Client: My starting design is an 84-residue minibinder against a bacterial GDP-mannose pyrophosphatase. How does it sit?

Target: MPNQRTLLYRGRIIDLGLELASLPNGQQISLEIVRHPGGAVIAAVDDKQQICLLHQYRHAAGGFIWEVPAGKLDPGESPFATAQRELAEEAGLRASHWTELGAIYSTPGFCDEILHLYLAQNLTATSRDPQPEEYLESYWFPLAKTLEWAHRGRIKDAKTLVILFRAAAALD

Starting design: SKDEIKAVLKKMLEKLKEMLKKSEGDSDRLDEMMELLIMIIDAIEANNPDFDIAAALKSKAFQEILKVLGDANFKDKVQDAVKQ

This is the structural model for those sequences.
């Protein structure tokens, strides 16, 4: 039996629905599912092994948290094009060397958001142009310190944790 | 000097800790400010010559800490550190 969806809310970015899903054993369950366009996440590391972190206000987190640059896919935009655009908008950077670090689900228990992870190197400065709803400030920190902060629980954003460790492994 | 900057930042951190102990209503904001100071101090202590201390001290978030503390000595010492 195909999955059925009852839309509960259609927002600017996400929608929420009830989905009747068939499990592999044939049983049906009802799930609260958020549909999301997905996003790109960028570890921008310079030739001095410093990484760009954003001190970004997140209402859902109750304040500022530390994140790498990231943003949602626009309609028809590839994840790579999104990564380039978001790096320029949020951090004011272009890169001439890009490495794919794979993809992750952010919270698949209720949301289908897929985040595409990229390492960006050979950086040059450009003008920042953050979206009007974004409240953030960029910082450059030694990559090694950010890994220590990740281990000590100072980095609370899951996509940032994943990309910090994957970028560090790729740079070894 | 880096030692003087660290001493000022550590004193600012102690002041924020005192404010946290006295004010339940401000705890999330004070925690955020303390976290920024801890991260800047930790980055300075790493002795990475490429870490831009002046840029960190000019940041909007750091300037808000100075505003909340309201102590002219902190402002003066930070301004001295930022010149050059």
């Amino acid at each position: 039996m195909p999955n059925q969806r009852t839309l509960l809310y259609r927002g600017r970015i996400i929608d929420l629905g009830l989905e009747l899903a068939s499990l592999p054993n044939g049983q049906q369950i009802s799930l609260e599912i958020v549909r999301h366009p997905g996003g790109a996440v960028i570890a921008a590391v310079d030739d001095k092994q410093q990484i760009c972190l954003l001190h970004q206000y997140r209402h859902a987190a109750g304040g500022f948290i530390w994140e790498v640059p990231a943003g949602k896919l626009d309609p028809g935009e590839s994840p790579f094009a999104t990564a380039q655009r978001e790096l320029a908008e949020e951090a004011g950077l272009r890169a001439s060397h890009w490495t794919e670090l794979g993809a992750i689900y952010s919270t698949p228990g209720f949301c289908d958001e897929i985040l595409h992870l990229y390492l960006a190197q050979n950086l040059t400065a450009t003008s920042r142009d953050p979206q009007p709803e974004e409240y953030l400030e960029s910082y450059w920190f030694p990559l090694a310190k950010t890994l220590e902060w990740a281990h000590r629980g100072r980095i609370k954003d899951a996509k940032t944790l994943v990309i910090l460790f994957r970028a560090a492994a790729a740079l070894d | 000097s880096k030692d003087e900057i660290k001493a000022v930042l550590k004193k600012m951190l102690e002041k924020l800790k005192e404010m946290l102990k006295k004010s339940e209503g401000d705890s999330d904001r004070l925690d955020e400010m303390m976290e920024l100071l801890i991260m800047i101090i930790d980055a300075i202590e790493a002795n990475n010559p490429d870490f831009d201390i002046a840029a960190a001290l000019k940041s909007k978030a750091f300037q808000e800490i100075l505003k909340v503390l309201g102590d002219a000595n902190f402002k003066d010492k930070v301004q001295d550190a930022v010149k050059q």

Consultant: Its second helix lies across the target's F64, W66, Y139, F141 and W149, with the binder's L36 and M39 among the rings and its E35 and D42 pairing with target lysines. The following loop and the start of helix 4 reach the target's K48, Q50 and E137. All structures and binding changes here are computed, not measured.

Client: I only have budget for candidates predicted to improve binding. Does A43V qualify?

Consultant: It qualifies; predicted binding rises sharply. On helix 2, alanine touches the target's F141, whereas valine nestles against P142, K145 and W149. The branched side chain probably fills a hydrophobic hollow better. This candidate becomes the template, the design that further swaps build on.

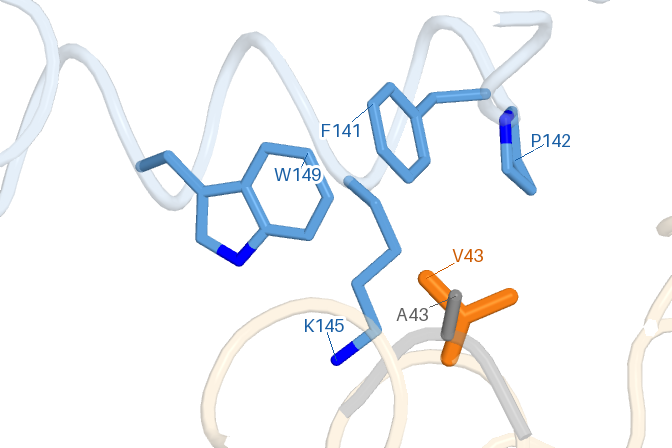
A43V beside the target's F141, P142, K145 and W149, with the old side chain gray, the new one orange and target residues blue. In every panel, a dashed line is a polar contact in that particular model; the discussion ignores those that don't recur across predictions.

Client: Is F51W predicted to bind more tightly than the template?

Consultant: No, predicted binding is far weaker. The loop phenylalanine rests against the target's F141. Tryptophan keeps that contact, adds P142 and hydrogen-bonds to the W140 backbone, so the contacts don't explain the loss. The larger ring may be hard to accommodate.

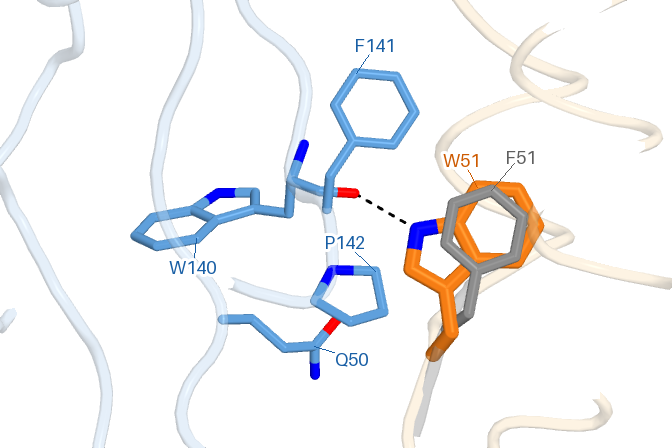
F51W with the target's Q50, W140, F141 and P142.

Client: Suppose someone swapped in D42A. Would that be an upgrade?

Consultant: No, a large predicted downgrade, with no reliable placement on the target. This helix 2 aspartate forms a salt bridge with the target's K145 and a hydrogen bond with W149. Alanine can make neither, which apparently outweighs any relief from removing a negative charge near the target's E148.

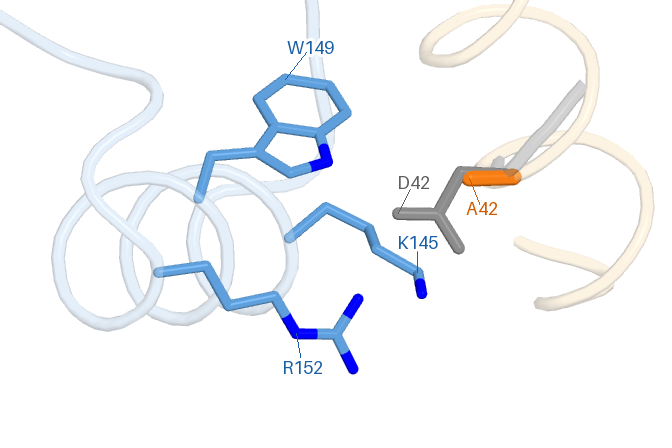
D42A, overlaid on the template's pose, with the target's K145, W149 and R152.

Client: Would you call E32F/S59H a stronger or weaker binder?

Consultant: Much weaker, by prediction, and its pose is uncertain. In the template, E32 on helix 2 lies against the target's G63 and F64 and hydrogen-bonds to the F64 backbone, while S59 in the loop hydrogen-bonds to the target's Y139. Bulky rings could disturb either site, and I can't separate their effects.

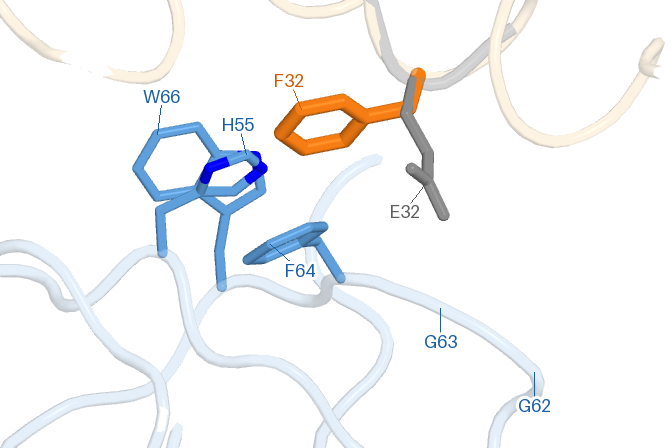
E32F, overlaid on the template's pose, with the target's H55, G63, F64 and W66.

Client: If the binder carried S59N/K60I, would predicted binding get stronger?

Consultant: No, it would weaken greatly, again without a trustworthy pose. The serine's bond to the target's Y139 is at stake, as is K60, which lies against the target's E137 from helix 4. Isoleucine could keep K60's backbone hydrogen bond, but offers no positive charge beside that acid. Either swap could be responsible.

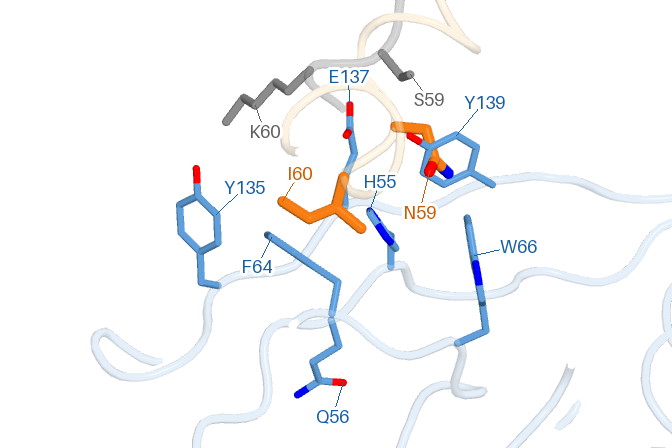
S59N/K60I, overlaid on the template's pose, with target residues including Y135, E137 and Y139.

Client: What is the expected binding outcome of E32D/I38E?

Consultant: Probably improved binding. On helix 2, I38 only grazes the target's R154, while glutamate forms a salt bridge with it. The shorter D32 stays against the target's F64, trading the backbone hydrogen bond there for one to H55. The new charge pair is a plausible cause, though neither swap is isolated. Both enter the template.

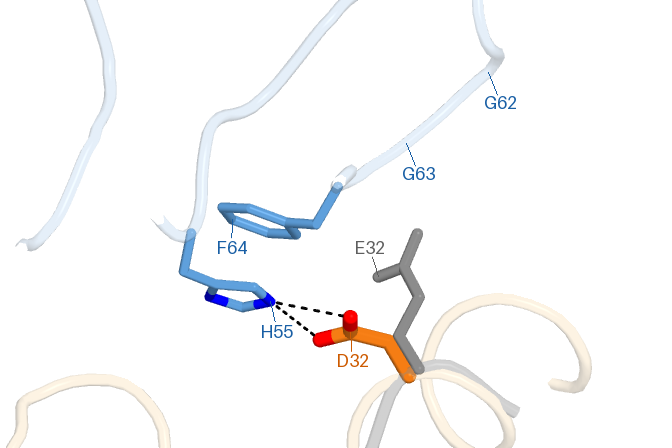
E32D with the target's H55, G62, G63 and F64.

Client: Does E35Q/L36A/M39F earn a place in my budget?

Consultant: It doesn't; predicted binding drops steeply, and no dependable pose emerges. All three sit on helix 2. In the template, E35 bonds to the target's W66 and R154, L36 covers W66 and Y139, and M39 fits among W66, F141 and W149. Losing a charge, shrinking the leucine and stiffening the methionine could each hurt.

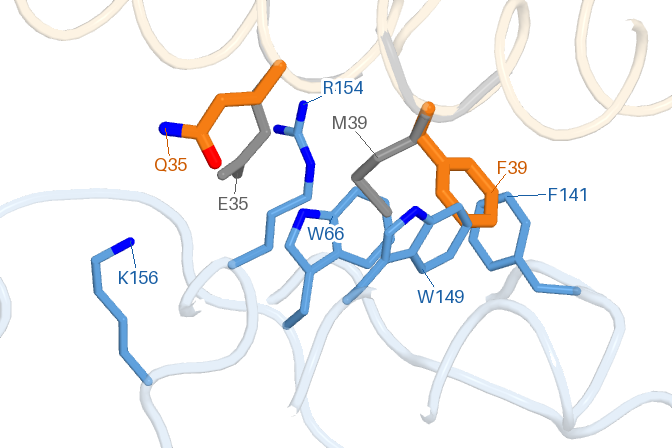
M39F and E35Q, overlaid on the template's pose, with the target's W66, F141, W149, R154 and K156.

Client: Does S59N alone bind more tightly than the template?

Consultant: No, predicted binding is much weaker. Asparagine still touches the target's Y139, but its hydrogen bond goes to the S138 backbone instead. Other contacts rearrange: the binder's A56 gains a backbone bond to Y139, while its D50 and K60 lose theirs to the target's Q50 and E137. Serine's small size seems to let this segment seat properly.

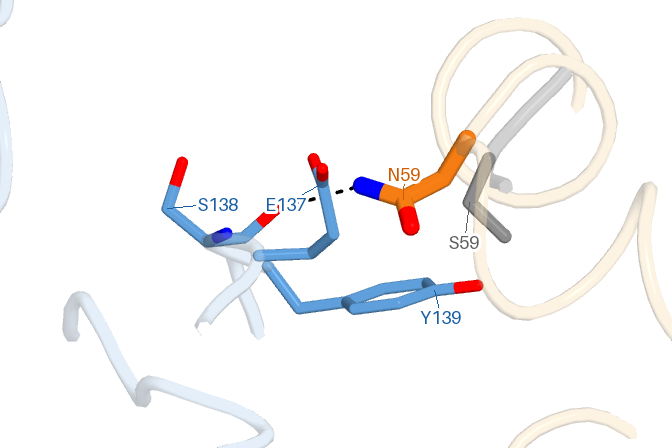
S59N with the target's E137, S138 and Y139.

Client: Would swapping in N48D/A61L/V82I be an upgrade?

Consultant: Yes, a predicted upgrade, though the contacts don't show why. The binder's loop residue 48 still touches the target's P142, residue 61 on helix 4 keeps its backbone bond to E137, and residue 82 on helix 5 has no lasting target contact. The binder's D32 and D50 even lose hydrogen bonds to the target's H55 and Q50. All three swaps join the template.

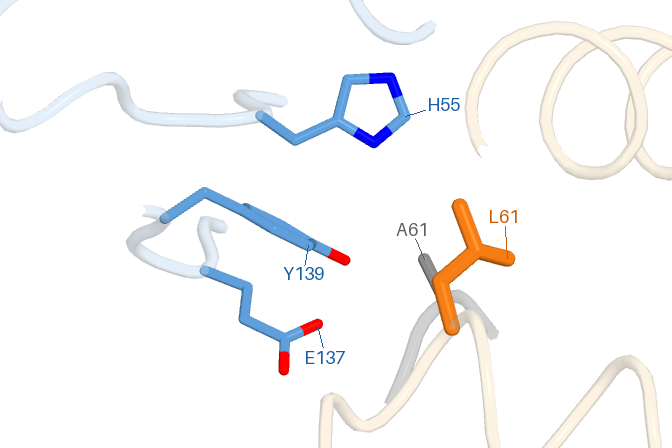
A61L with the target's H55, E137 and Y139.

Client: Would D32R/E35Q/D48R make a stronger or weaker binder?

Consultant: Far weaker, as modelled. The arginines keep the aspartates' neighbors on the target: H55 and F64 for residue 32, P142 for residue 48. Q35 still hydrogen-bonds to the target's W66 but cannot form the salt bridge with R154. That loss may matter, as may adding positive charge near a lysine- and arginine-bearing surface.

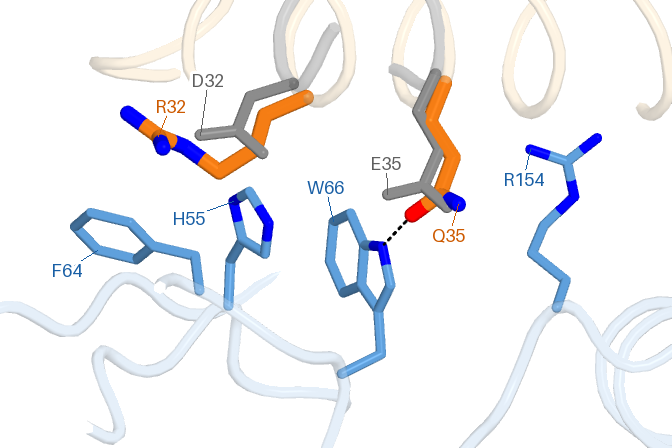
E35Q and D32R with the target's H55, F64, W66 and R154.

Client: With E14A/I44L/D50N, would binding get stronger?

Consultant: No, predicted binding would stay about the same. Residues 14 and 44, on helices 1 and 2, make no sustained target contact. The binder's loop residue 50 touches the target's K48 as either acid or amide, so its charge seems dispensable. A new hydrogen bond from the binder's D48 to the target's Q50 brings no evident net gain.

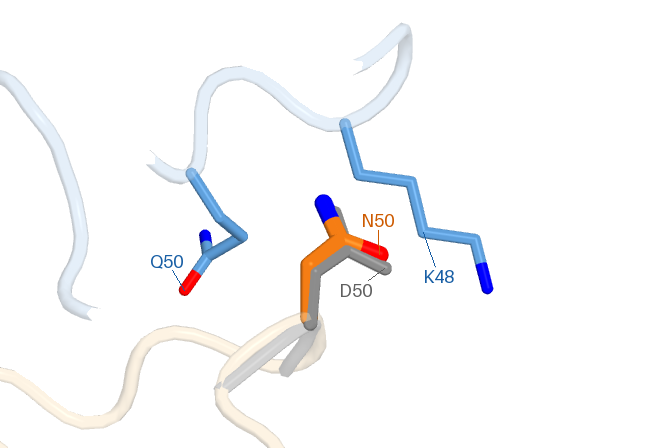
D50N with the target's K48 and Q50.

Client: What outcome is expected for K21A/D71G?

Consultant: Probably unchanged binding. Neither position, one on helix 1 and one in a loop, engages the target before or after, so trimming them removes nothing from the interface.

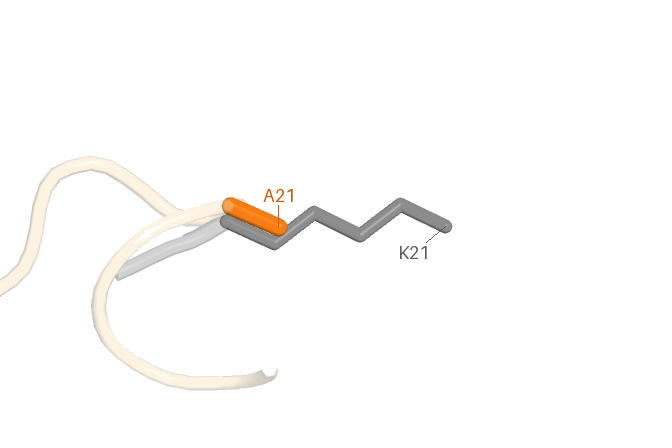
K21A, with no target residue near enough to draw.

Client: Does D31S/A46S/D50N qualify for the budget?

Consultant: It doesn't; predicted binding is flat. On helix 2, residue 31 has no regular target partner, and residue 46 only brushes the target's K145 as alanine or serine. N50 keeps the contact with the target's K48.

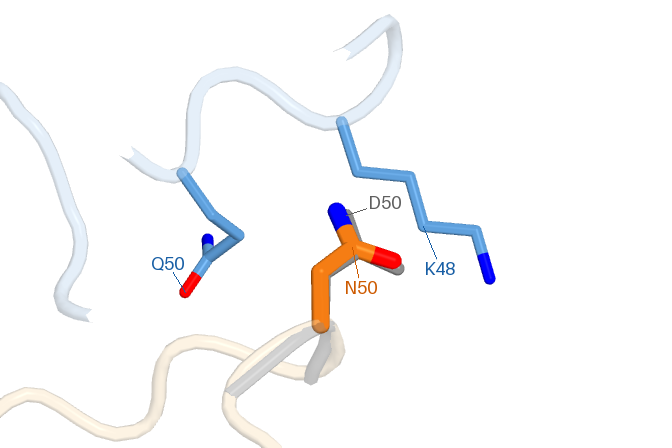
D50N beside the target's K48 and Q50.

Client: Is M39Q/A46M expected to bind more tightly than the template?

Consultant: No, far more weakly. M39 contacts the target's W66, F141, W149 and R154. Glutamine hydrogen-bonds to W66 and still meets W149 but loses the others, and the binder's E35 loses its bridge to R154. M46 does reach the target's P142 and K145, and the binder's D42 gains a bridge to R152. I suspect a polar amide suits this aromatic cluster poorly, but M46 may contribute.

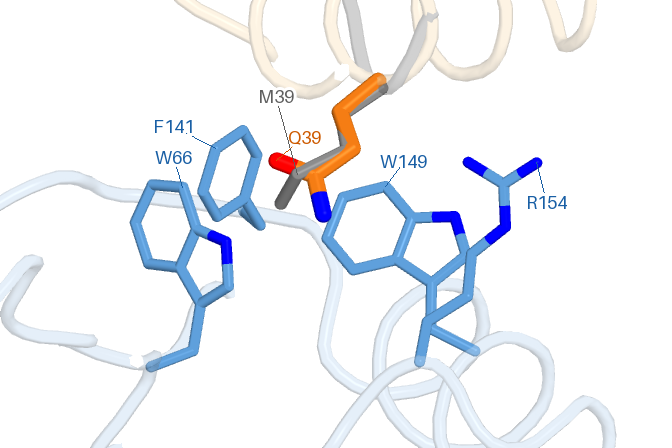
M39Q with the target's W66, F141, W149 and R154.

Client: Suppose V8L/R29E/D50F went in. Is that an upgrade?

Consultant: No, a predicted downgrade. Residue 8 on helix 1 stays clear of the interface, and E29 gives up arginine's glancing contact with the target's F64. F50 still meets the target's K48, but puts a hydrophobic ring where polar residues have served. The contacts don't single out a cause.

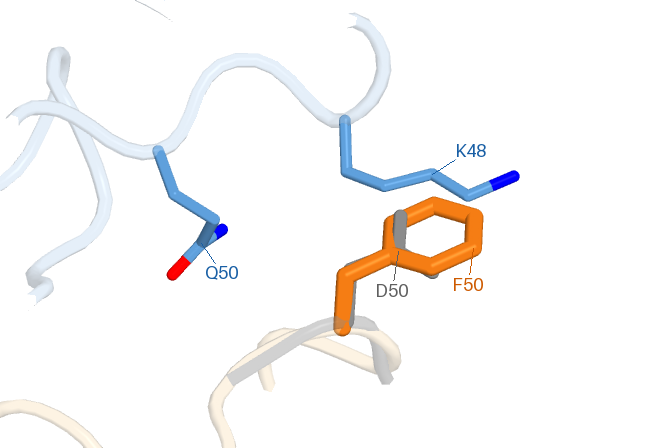
D50F with the target's K48 and Q50.

Client: Would you call E35V stronger or weaker?

Consultant: Weaker, according to the prediction. Valine still touches the target's R154, but loses both the salt bridge to it and the hydrogen bond to W66. As the only swap here, it suggests that the glutamate's polar interactions matter beyond simply filling space.

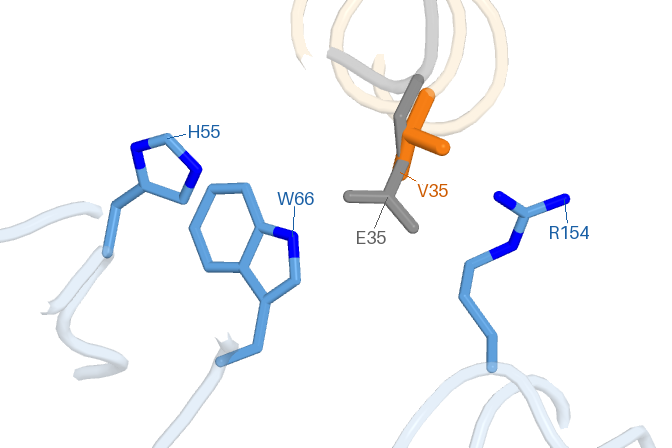
E35V with the target's H55, W66 and R154.

Client: If the binder carried M34I/D50N, would binding strengthen?

Consultant: No, computed binding would stay about level. Residue 34 lies on helix 2 but has no persistent target contact either way, and N50 again stands in for aspartate against the target's K48.

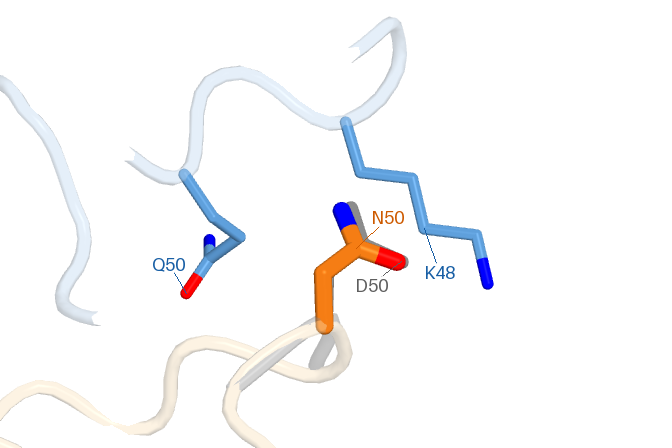
D50N next to the target's K48 and Q50.

Client: Which design comes out best overall?

Consultant: The template carrying E32D/I38E/A43V/N48D/A61L/V82I. It is predicted to bind far better than the starting design, with a confidently modelled interface.

Final design: SKDEIKAVLKKMLEKLKEMLKKSEGDSDRLDDMMELLEMIIDVIEANDPDFDIAAALKSKLFQEILKVLGDANFKDKVQDAIKQ

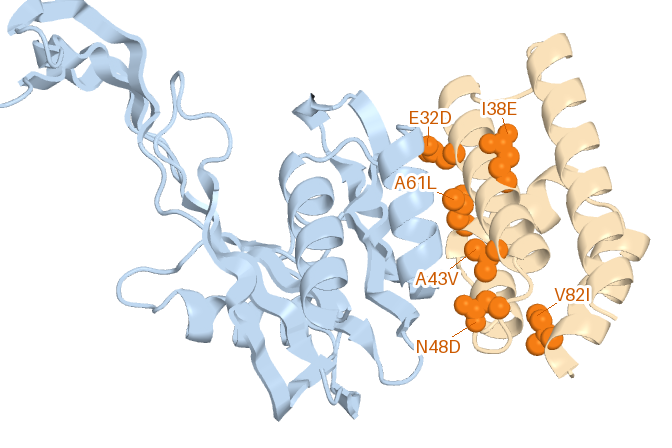
The final complex, with the target pale blue, the binder pale orange and side chains that differ from the start as orange spheres.

Client: So what does this target want from a binder?

Consultant: The predictions favor a helix with a hydrophobic center flanked by acids. Valine at binder position 43 fits against the target's P142, K145 and W149. L36 and M39 cover the target's aromatic residues, though they are only changed alongside other swaps. The binder's D42 should keep its bonds to the target's K145 and W149, and its E35 those to W66 and R154. E38 also pairs with R154, but shares its predicted gain with D32.

Beyond that helix, the predictions favor phenylalanine at binder position 51 against the target's F141, and serine at 59 against Y139. Position 50 tolerates aspartate or asparagine, and swaps confined to positions away from the interface offer little. They argue against enlarging 51 or 59, removing the acid at 35 or 42 and, less certainly, making 39 polar or putting arginines at 32 and 48.